The target is 2-C-methyl-D-erythritol 4-phosphate cytidylyltransferase from an unclassified Blautia.

Target sequence: MNYAIILSGGIGTRMQMGDFPKQYLEVEKKPILLYTLEQFQKSSAVEKIVIVAADAWREKIRGWMEEDGITKFLAFADAGDTRQESIHNGLTVCMEDSVSENDGVIIHDGVRPLVSEQLIGDCLAALADHEAVCRCCR

Starting minibinder: QTIRFPILSPPSRVYDPETGRYYSPRFFIARLDGDTIRVESSEREGFYFTLEELEEEDDEDIEREIQIFVERLRQ

All structures here were computer-generated, and the effects on binding were predicted from those models rather than measured.

## Design 1: Asp58→Met

Asp58→Met, in the binder's helix, increased predicted affinity. The aspartate had made no consistent contact, whereas methionine lay against target Arg83 and formed a backbone hydrogen bond to target Arg112. Its flexible, nonpolar chain may have suited the aliphatic stem of Arg83. The binder also settled differently, bringing its Phe5, Ser9 and Leu32 against target Ile87, Arg112 and His88, respectively, so the benefit may not have been purely local. This became the baseline.

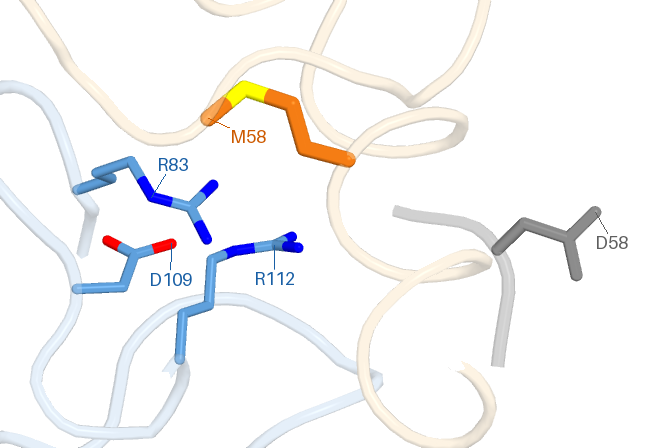
Asp58→Met near target Arg83, Asp109 and Arg112, with the old binder overlaid on the new pose, the old side chain gray, the new one orange and target residues blue. Throughout, dashed lines are the polar contacts of just the one model drawn; a bond that most other predictions lack is treated as absent in the text.

## Design 2: Glu40→Leu

Predicted affinity decreased with Glu40→Leu, in the binder's fifth strand. Glutamate had not engaged the target, and leucine only grazed target Val133. The binder moved, and its Phe5 traded target Ile87 and Ile107 for Cys134, while its Pro6 left target Cys123. The marginal new contact apparently did not make up for disturbing the first strand.

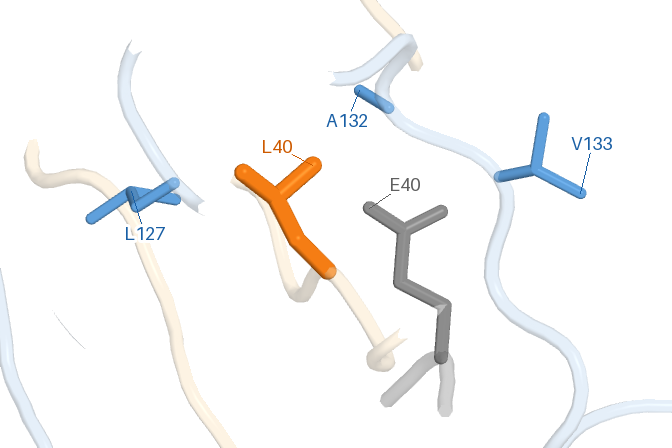
Glu40→Leu near target Leu127, Ala132 and Val133, with the old binder overlaid on the new pose.

## Design 3: Pro6→Trp

Pro6→Trp lowered predicted affinity. This position lies in the binder's first strand, which paired with a target strand through backbone hydrogen bonds to Ile107. Tryptophan kept proline's contacts with target Ile106 and Cys123, reached Ala126 and added a backbone hydrogen bond to Val105. However, binder Phe5, Ser9 and Asp35 lost contacts with target Ile87, Arg112 and His88, respectively. The large ring may have been accommodated at the expense of the surrounding fit.

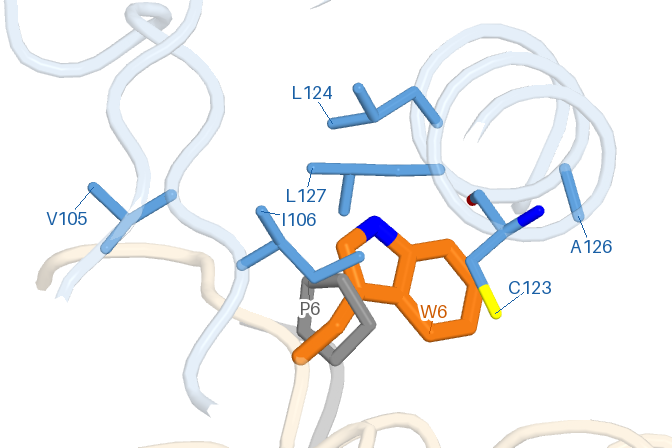
Pro6→Trp among target Val105, Ile106, Cys123, Ala126 and Leu127.

## Design 4: Arg26→Gln + Ile37→Pro

Arg26→Gln + Ile37→Pro caused a large decrease in predicted affinity. The models gave no reliable placement for the binder, so only the old contacts could be read. Arg26, in a loop, had formed a salt bridge with target Asp122. Ile37, in the fifth strand, had rested against target Gln84, Ile87 and His88, with a backbone hydrogen bond to Gln84. Glutamine lacks the charge, and proline lacks a backbone NH and tends to distort strands, so either could have contributed.

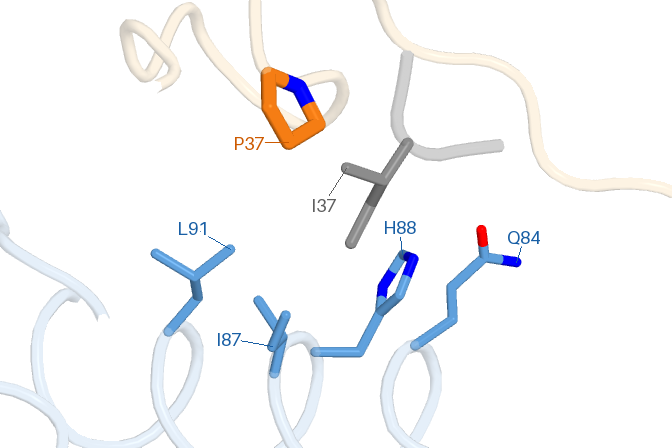
Ile37→Pro near target Gln84, Ile87, His88 and Leu91, with the variant overlaid on the earlier pose.

## Design 5: Pro6→Ala + Ile62→Glu

With Pro6→Ala + Ile62→Glu, predicted affinity rose. Alanine exchanged proline's contacts with target Ile106 and Cys123 for Leu127, and its backbone bonded to both Val105 and Ile107. Like tryptophan, it supplied the NH that proline lacks, but without the bulk. In the helix, Glu62 touched target Val111 as isoleucine had. Binder Arg26 gained target Leu119, while binder Asp35 lost its hydrogen bonds to target Gln84 and His88. Better strand pairing was a plausible cause, although neither mutation was tested alone. Both entered the baseline.

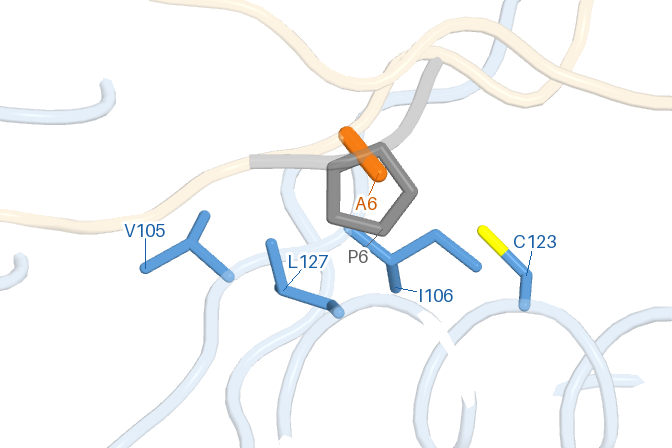
Pro6→Ala beside target Val105, Ile106, Cys123 and Leu127.

## Design 6: Ile37→Ser

Ile37→Ser decreased predicted affinity. Isoleucine had covered target Gln84 and Ile87 and made a backbone hydrogen bond to Gln84, but serine managed only a glancing contact with that glutamine. Binder Ala6 also lost target Leu127, though binder Glu62 gained a salt bridge with target Lys22. Serine was probably too small and polar to stand in for isoleucine against this target helix.

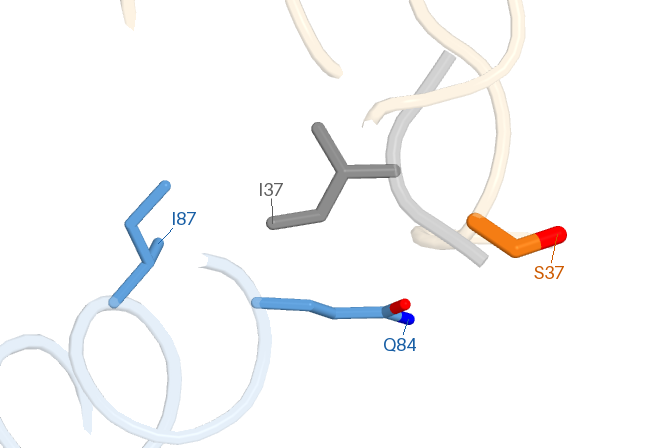
Ile37→Ser facing target Gln84 and Ile87.

## Design 7: Ile37→Tyr + Phe69→Trp

Predicted affinity fell sharply with Ile37→Tyr + Phe69→Trp. Tyrosine touched target Gln84 and hydrogen-bonded to its backbone, but lost Ile87. In the helix, Trp69 retained phenylalanine's contacts with target Tyr35, Pro113 and Leu114 and added Val27. Elsewhere, binder Ala6, Glu55 and Ile68 parted from target Leu127, Arg83 and Leu114, respectively, while the salt bridge from binder Glu62 to target Lys22 appeared again. The larger rings may have strained the fit, but their effects could not be separated.

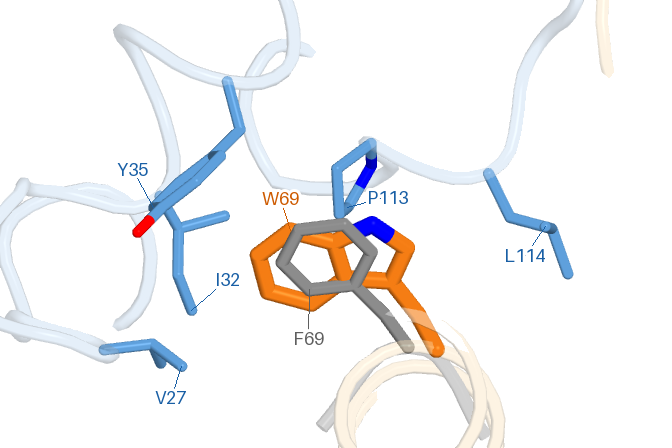
Phe69→Trp among target Val27, Ile32, Tyr35, Pro113 and Leu114.

## Design 8: Glu65→Val + Val70→Pro

The helix mutations Glu65→Val + Val70→Pro reduced predicted affinity. Glu65 had lain along the target loop from Arg112 to Leu114, with a salt bridge to Arg112 and a hydrogen bond to the Leu114 backbone. Valine merely brushed target Val111, and Pro70 gave up the contact with target Val27. Binder Glu63 and Ile66 also lost target Lys22 and Ile32, respectively. Proline interrupts helical hydrogen bonding and branched valine is a modest helix former, so both may have unsettled this segment.

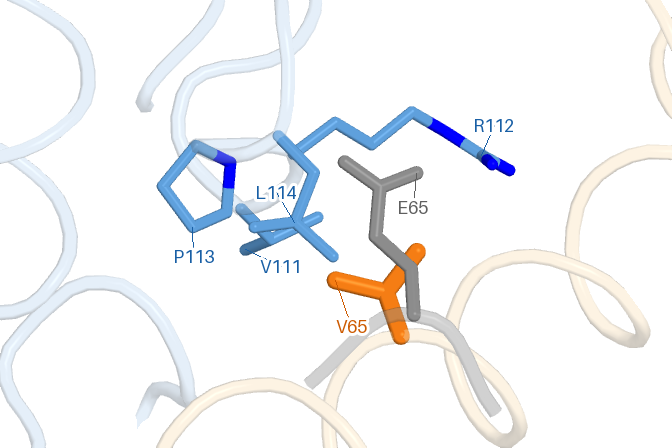
Glu65→Val beside target Val111, Arg112, Pro113 and Leu114.

## Design 9: Leu8→Arg

Leu8→Arg, in the first strand, brought a decrease in predicted affinity. Leucine had occupied a largely hydrophobic pocket formed by target Phe40, Ile106, His108, Val115, Leu119 and Cys123. Arginine preserved the backbone pairing with target Ile107 and hydrogen-bonded to the backbone of target Leu114, but of the pocket residues it retained only His108 and Leu119. A long, charged side chain seemed a poor replacement for that nonpolar filling.

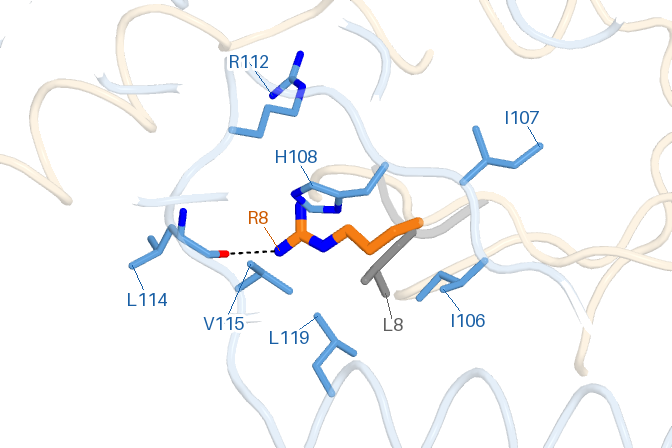
Leu8→Arg near target Ile106, His108, Leu114, Val115 and Leu119.

## Design 10: Arg31→Gln

Arg31→Gln left predicted affinity essentially unchanged. Neither side chain at this fourth-strand position made a lasting contact, so its charge appeared to matter little. Binder Asp35 regained a backbone hydrogen bond to target Gln84 without evident benefit, and the baseline kept arginine.

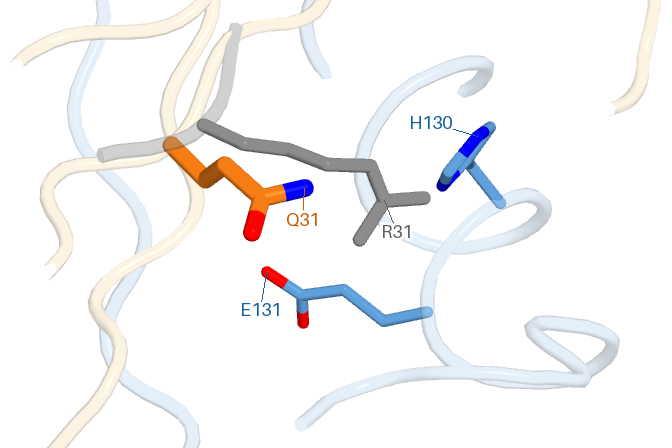
Arg31→Gln with target His130 and Glu131.

## Design 11: Ile37→His

Predicted affinity dropped with Ile37→His. Histidine touched target His88 but gave up Ile87 and Gln84, including the backbone hydrogen bond, and binder Ala6 lost target Leu127. Like serine and tyrosine, it failed to keep the Ile87 contact, suggesting that a compact aliphatic side chain suited this spot better than a polar or aromatic one.

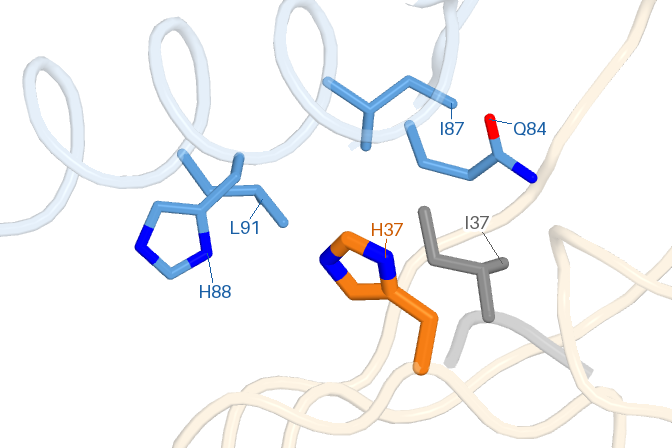
Ile37→His near target Gln84, Ile87, His88 and Leu91.

## Design 12: Glu65→Ile

Glu65→Ile lowered predicted affinity. Isoleucine only skimmed target Arg112 and Leu114, replacing neither glutamate's close fit nor its polar bonds. Binder Ala6 lost target Leu127, and binder Ile37 lost its hydrogen bond to target Gln84. Together with the valine design, this suggested that a branched hydrophobic residue sat poorly against this loop.

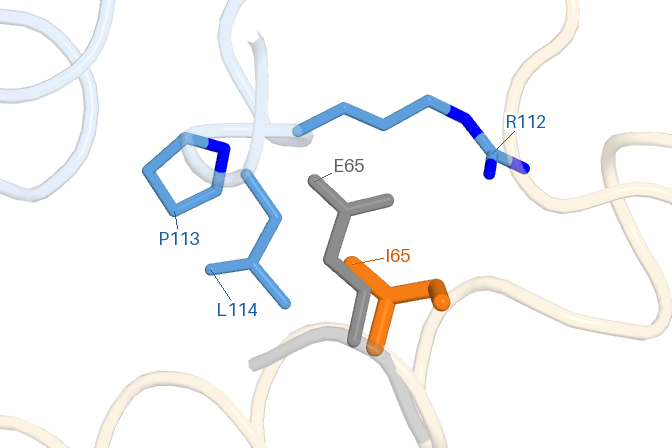
Glu65→Ile beside target Arg112, Pro113 and Leu114.

## Design 13: Leu8→Glu

A decrease in predicted affinity followed Leu8→Glu. Glutamate kept the strand pairing and much of the pocket, and added a hydrogen bond to target His108 and a salt bridge with target Arg112. It lost target Phe40 and Val115, however, and binder Ala6 and Ile37 loosened as in the previous design. The new polar bonds probably did not repay the cost of placing a charge in nonpolar surroundings.

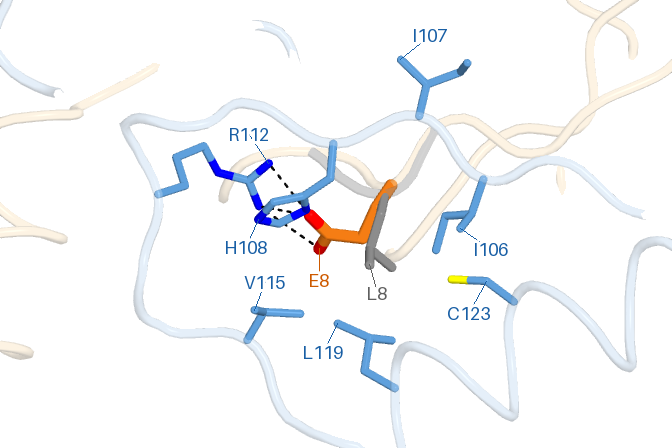
Leu8→Glu among target Ile106, His108, Arg112, Val115, Leu119 and Cys123.

## Design 14: Glu55→Tyr

Glu55→Tyr, in the helix, raised predicted affinity. Glutamate's salt bridge with target Arg83 gave way to a ring lying against both Arg83 and Ile87, and binder Leu51 reached Ile87 too. Binder Asp35 gained a hydrogen bond to target Gln84 as Ile37 lost one. Binder Ala6 and Phe27 left target Leu127 and Asp122, respectively, and binder Asp59 came close to the similarly charged target Asp109. Covering the arginine and its hydrophobic neighbor apparently outweighed these costs, and tyrosine joined the baseline.

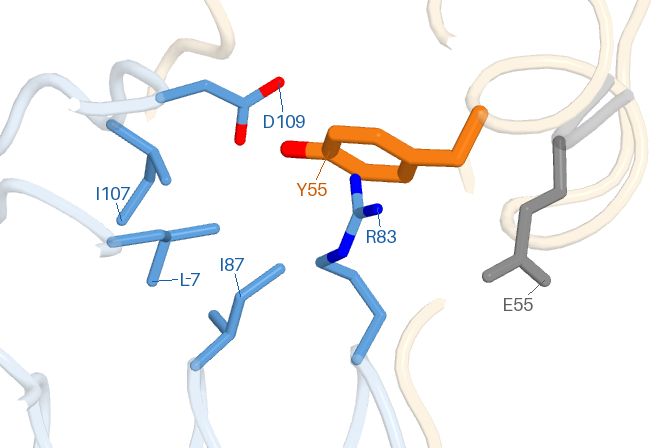
Glu55→Tyr near target Leu7, Arg83, Ile87, Ile107 and Asp109.

## Design 15: Phe27→Tyr

Predicted affinity held about level with Phe27→Tyr, in the fourth strand. Both rings rested on target Cys123 and Ala126, and the added hydroxyl found no partner. A new contact between binder Arg4 and target Glu131 made no apparent difference. Phenylalanine stayed in the baseline.

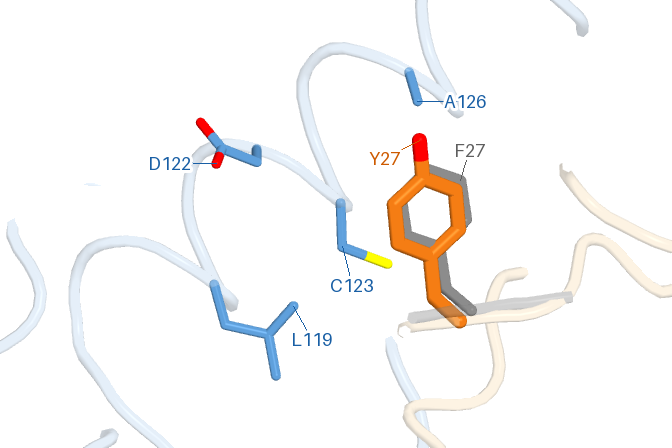
Phe27→Tyr beside target Leu119, Asp122, Cys123 and Ala126.

## Design 16: Leu8→Ile + Val70→Phe

Leu8→Ile + Val70→Phe decreased predicted affinity. Isoleucine stayed in the pocket and reached target Val115 and Ile120, but lost Phe40, as arginine and glutamate had. Phe70 touched only target Val27, like the smaller valine, while binder Ile66 lost target Ile32 and binder Arg74 lost its salt bridge with target Glu28. Either the altered pocket fit or crowding at the helix end could have been responsible.

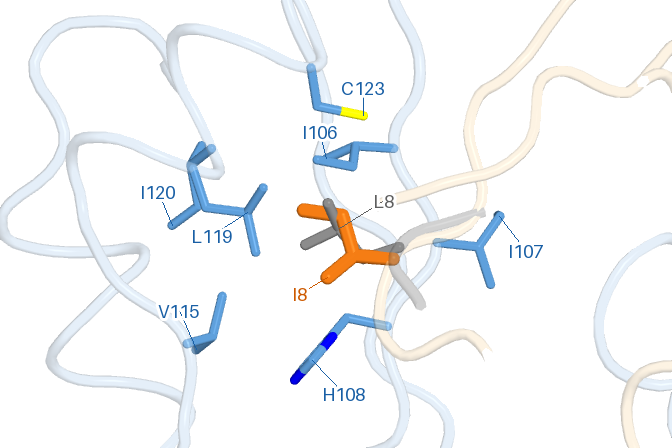
Leu8→Ile among target Ile106, His108, Val115, Leu119, Ile120 and Cys123.

## Design 17: Asp59→Glu

Asp59→Glu, in the helix, reduced predicted affinity. Aspartate had formed salt bridges with target Arg83 and Arg112, despite lying near target Asp109. The longer glutamate kept Arg83, escaped Asp109, hydrogen-bonded to target Thr13 and touched Arg14, but lost Arg112. The shorter chain may have held its charge better between the arginines, although these mixed changes did not clearly explain the result.

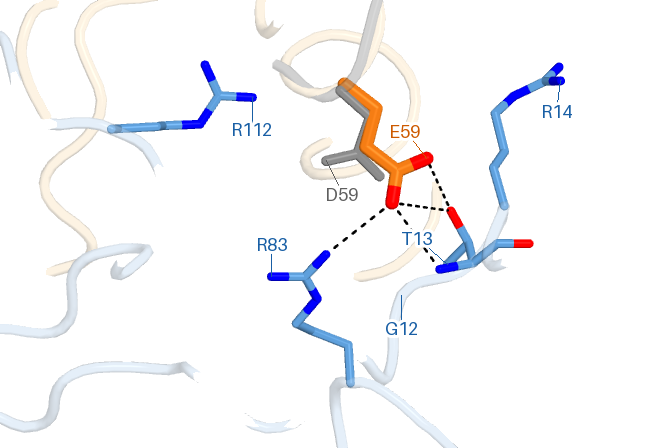
Asp59→Glu near target Gly12, Thr13, Arg14, Arg83 and Arg112.

## Design 18: Glu65→Asn + Ile66→Leu

Predicted affinity increased with Glu65→Asn + Ile66→Leu. Asparagine gave up the salt bridge with target Arg112 but stayed against Leu114, which valine and isoleucine had not managed. Leu66 kept target Ile32 and exchanged Lys22 for Val111 and Pro113. Binder Asp59 also lost its bridge to target Arg112, and binder Phe69 left target Leu114, so salt bridges to Arg112 were evidently dispensable here. Leucine's fit to the nonpolar patch may have compensated, though the mutations were only tested together. Both were carried into the baseline.

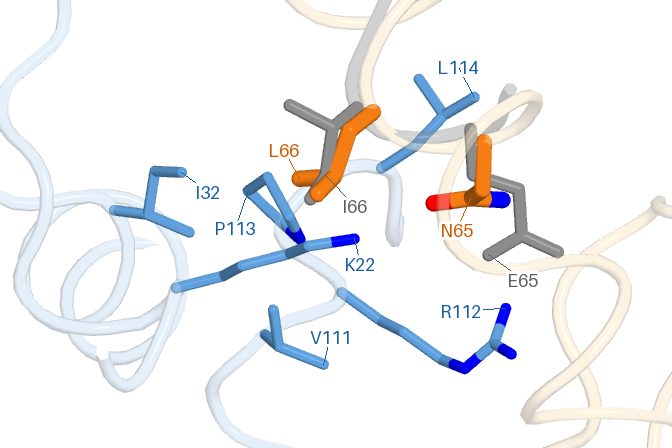
Glu65→Asn + Ile66→Leu near target Lys22, Ile32, Val111, Arg112, Pro113 and Leu114.

## Design 19: Ile68→Ala

Ile68→Ala lowered predicted affinity. Isoleucine had leaned on target Leu114 from the helix, and alanine scarcely reached it. Binder Asn65 also lost Leu114, and binder Leu66 lost target Val111. The larger side chain probably helped seat this stretch of helix against the target loop.

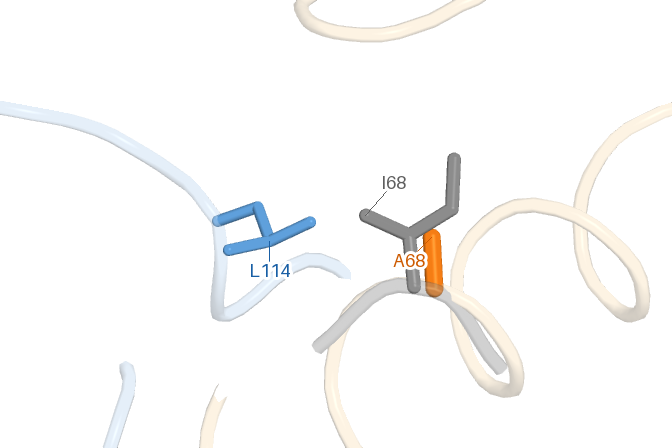
Ile68→Ala facing target Leu114.

## What the predictions favor

Design 18 was the best overall, with a confidently modelled interface and a large increase in predicted affinity over the start. It carried Pro6→Ala + Glu55→Tyr + Asp58→Met + Ile62→Glu + Glu65→Asn + Ile66→Leu.

Final sequence: QTIRFAILSPPSRVYDPETGRYYSPRFFIARLDGDTIRVESSEREGFYFTLEELYEEMDEDEERNLQIFVERLRQ

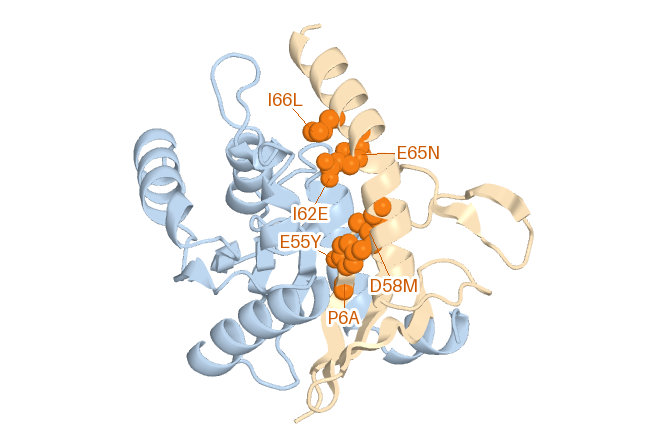
The final complex, with the target pale blue, the binder pale orange and the side chains that differ from the start shown as orange spheres.

The predictions favored a binder strand paired with target Val105 and Ile107, with Phe5 on the adjoining hydrophobic surface, a small residue with a free backbone NH at position 6, and leucine at 8 reaching target Phe40. Around target Arg83, Gln84 and Ile87, they favored isoleucine at binder position 37, tyrosine at 55, methionine at 58 and the short aspartate at 59.

Further along the binder's helix, the preferred design set Leu66, Ile68, Phe69 and Val70 against the surface formed by target Val27, Ile32, Tyr35 and the Val111–Leu114 loop, with a polar residue at 65. Salt bridges joined binder Glu62 and Glu63 to target Lys22, Arg74 to target Glu28, and Arg26 to target Asp122, though their individual worth was not isolated. Binder position 31 tolerated glutamine, and position 27 accepted either aromatic ring tried.

The predictions argued against charge at binder position 8, a bulky ring at 6, polar replacements at 37, leucine at 40, branched hydrophobic residues at 65 and trimming Ile68. Prolines in the contacting strand or helix also looked unfavorable, although they were introduced only alongside other mutations.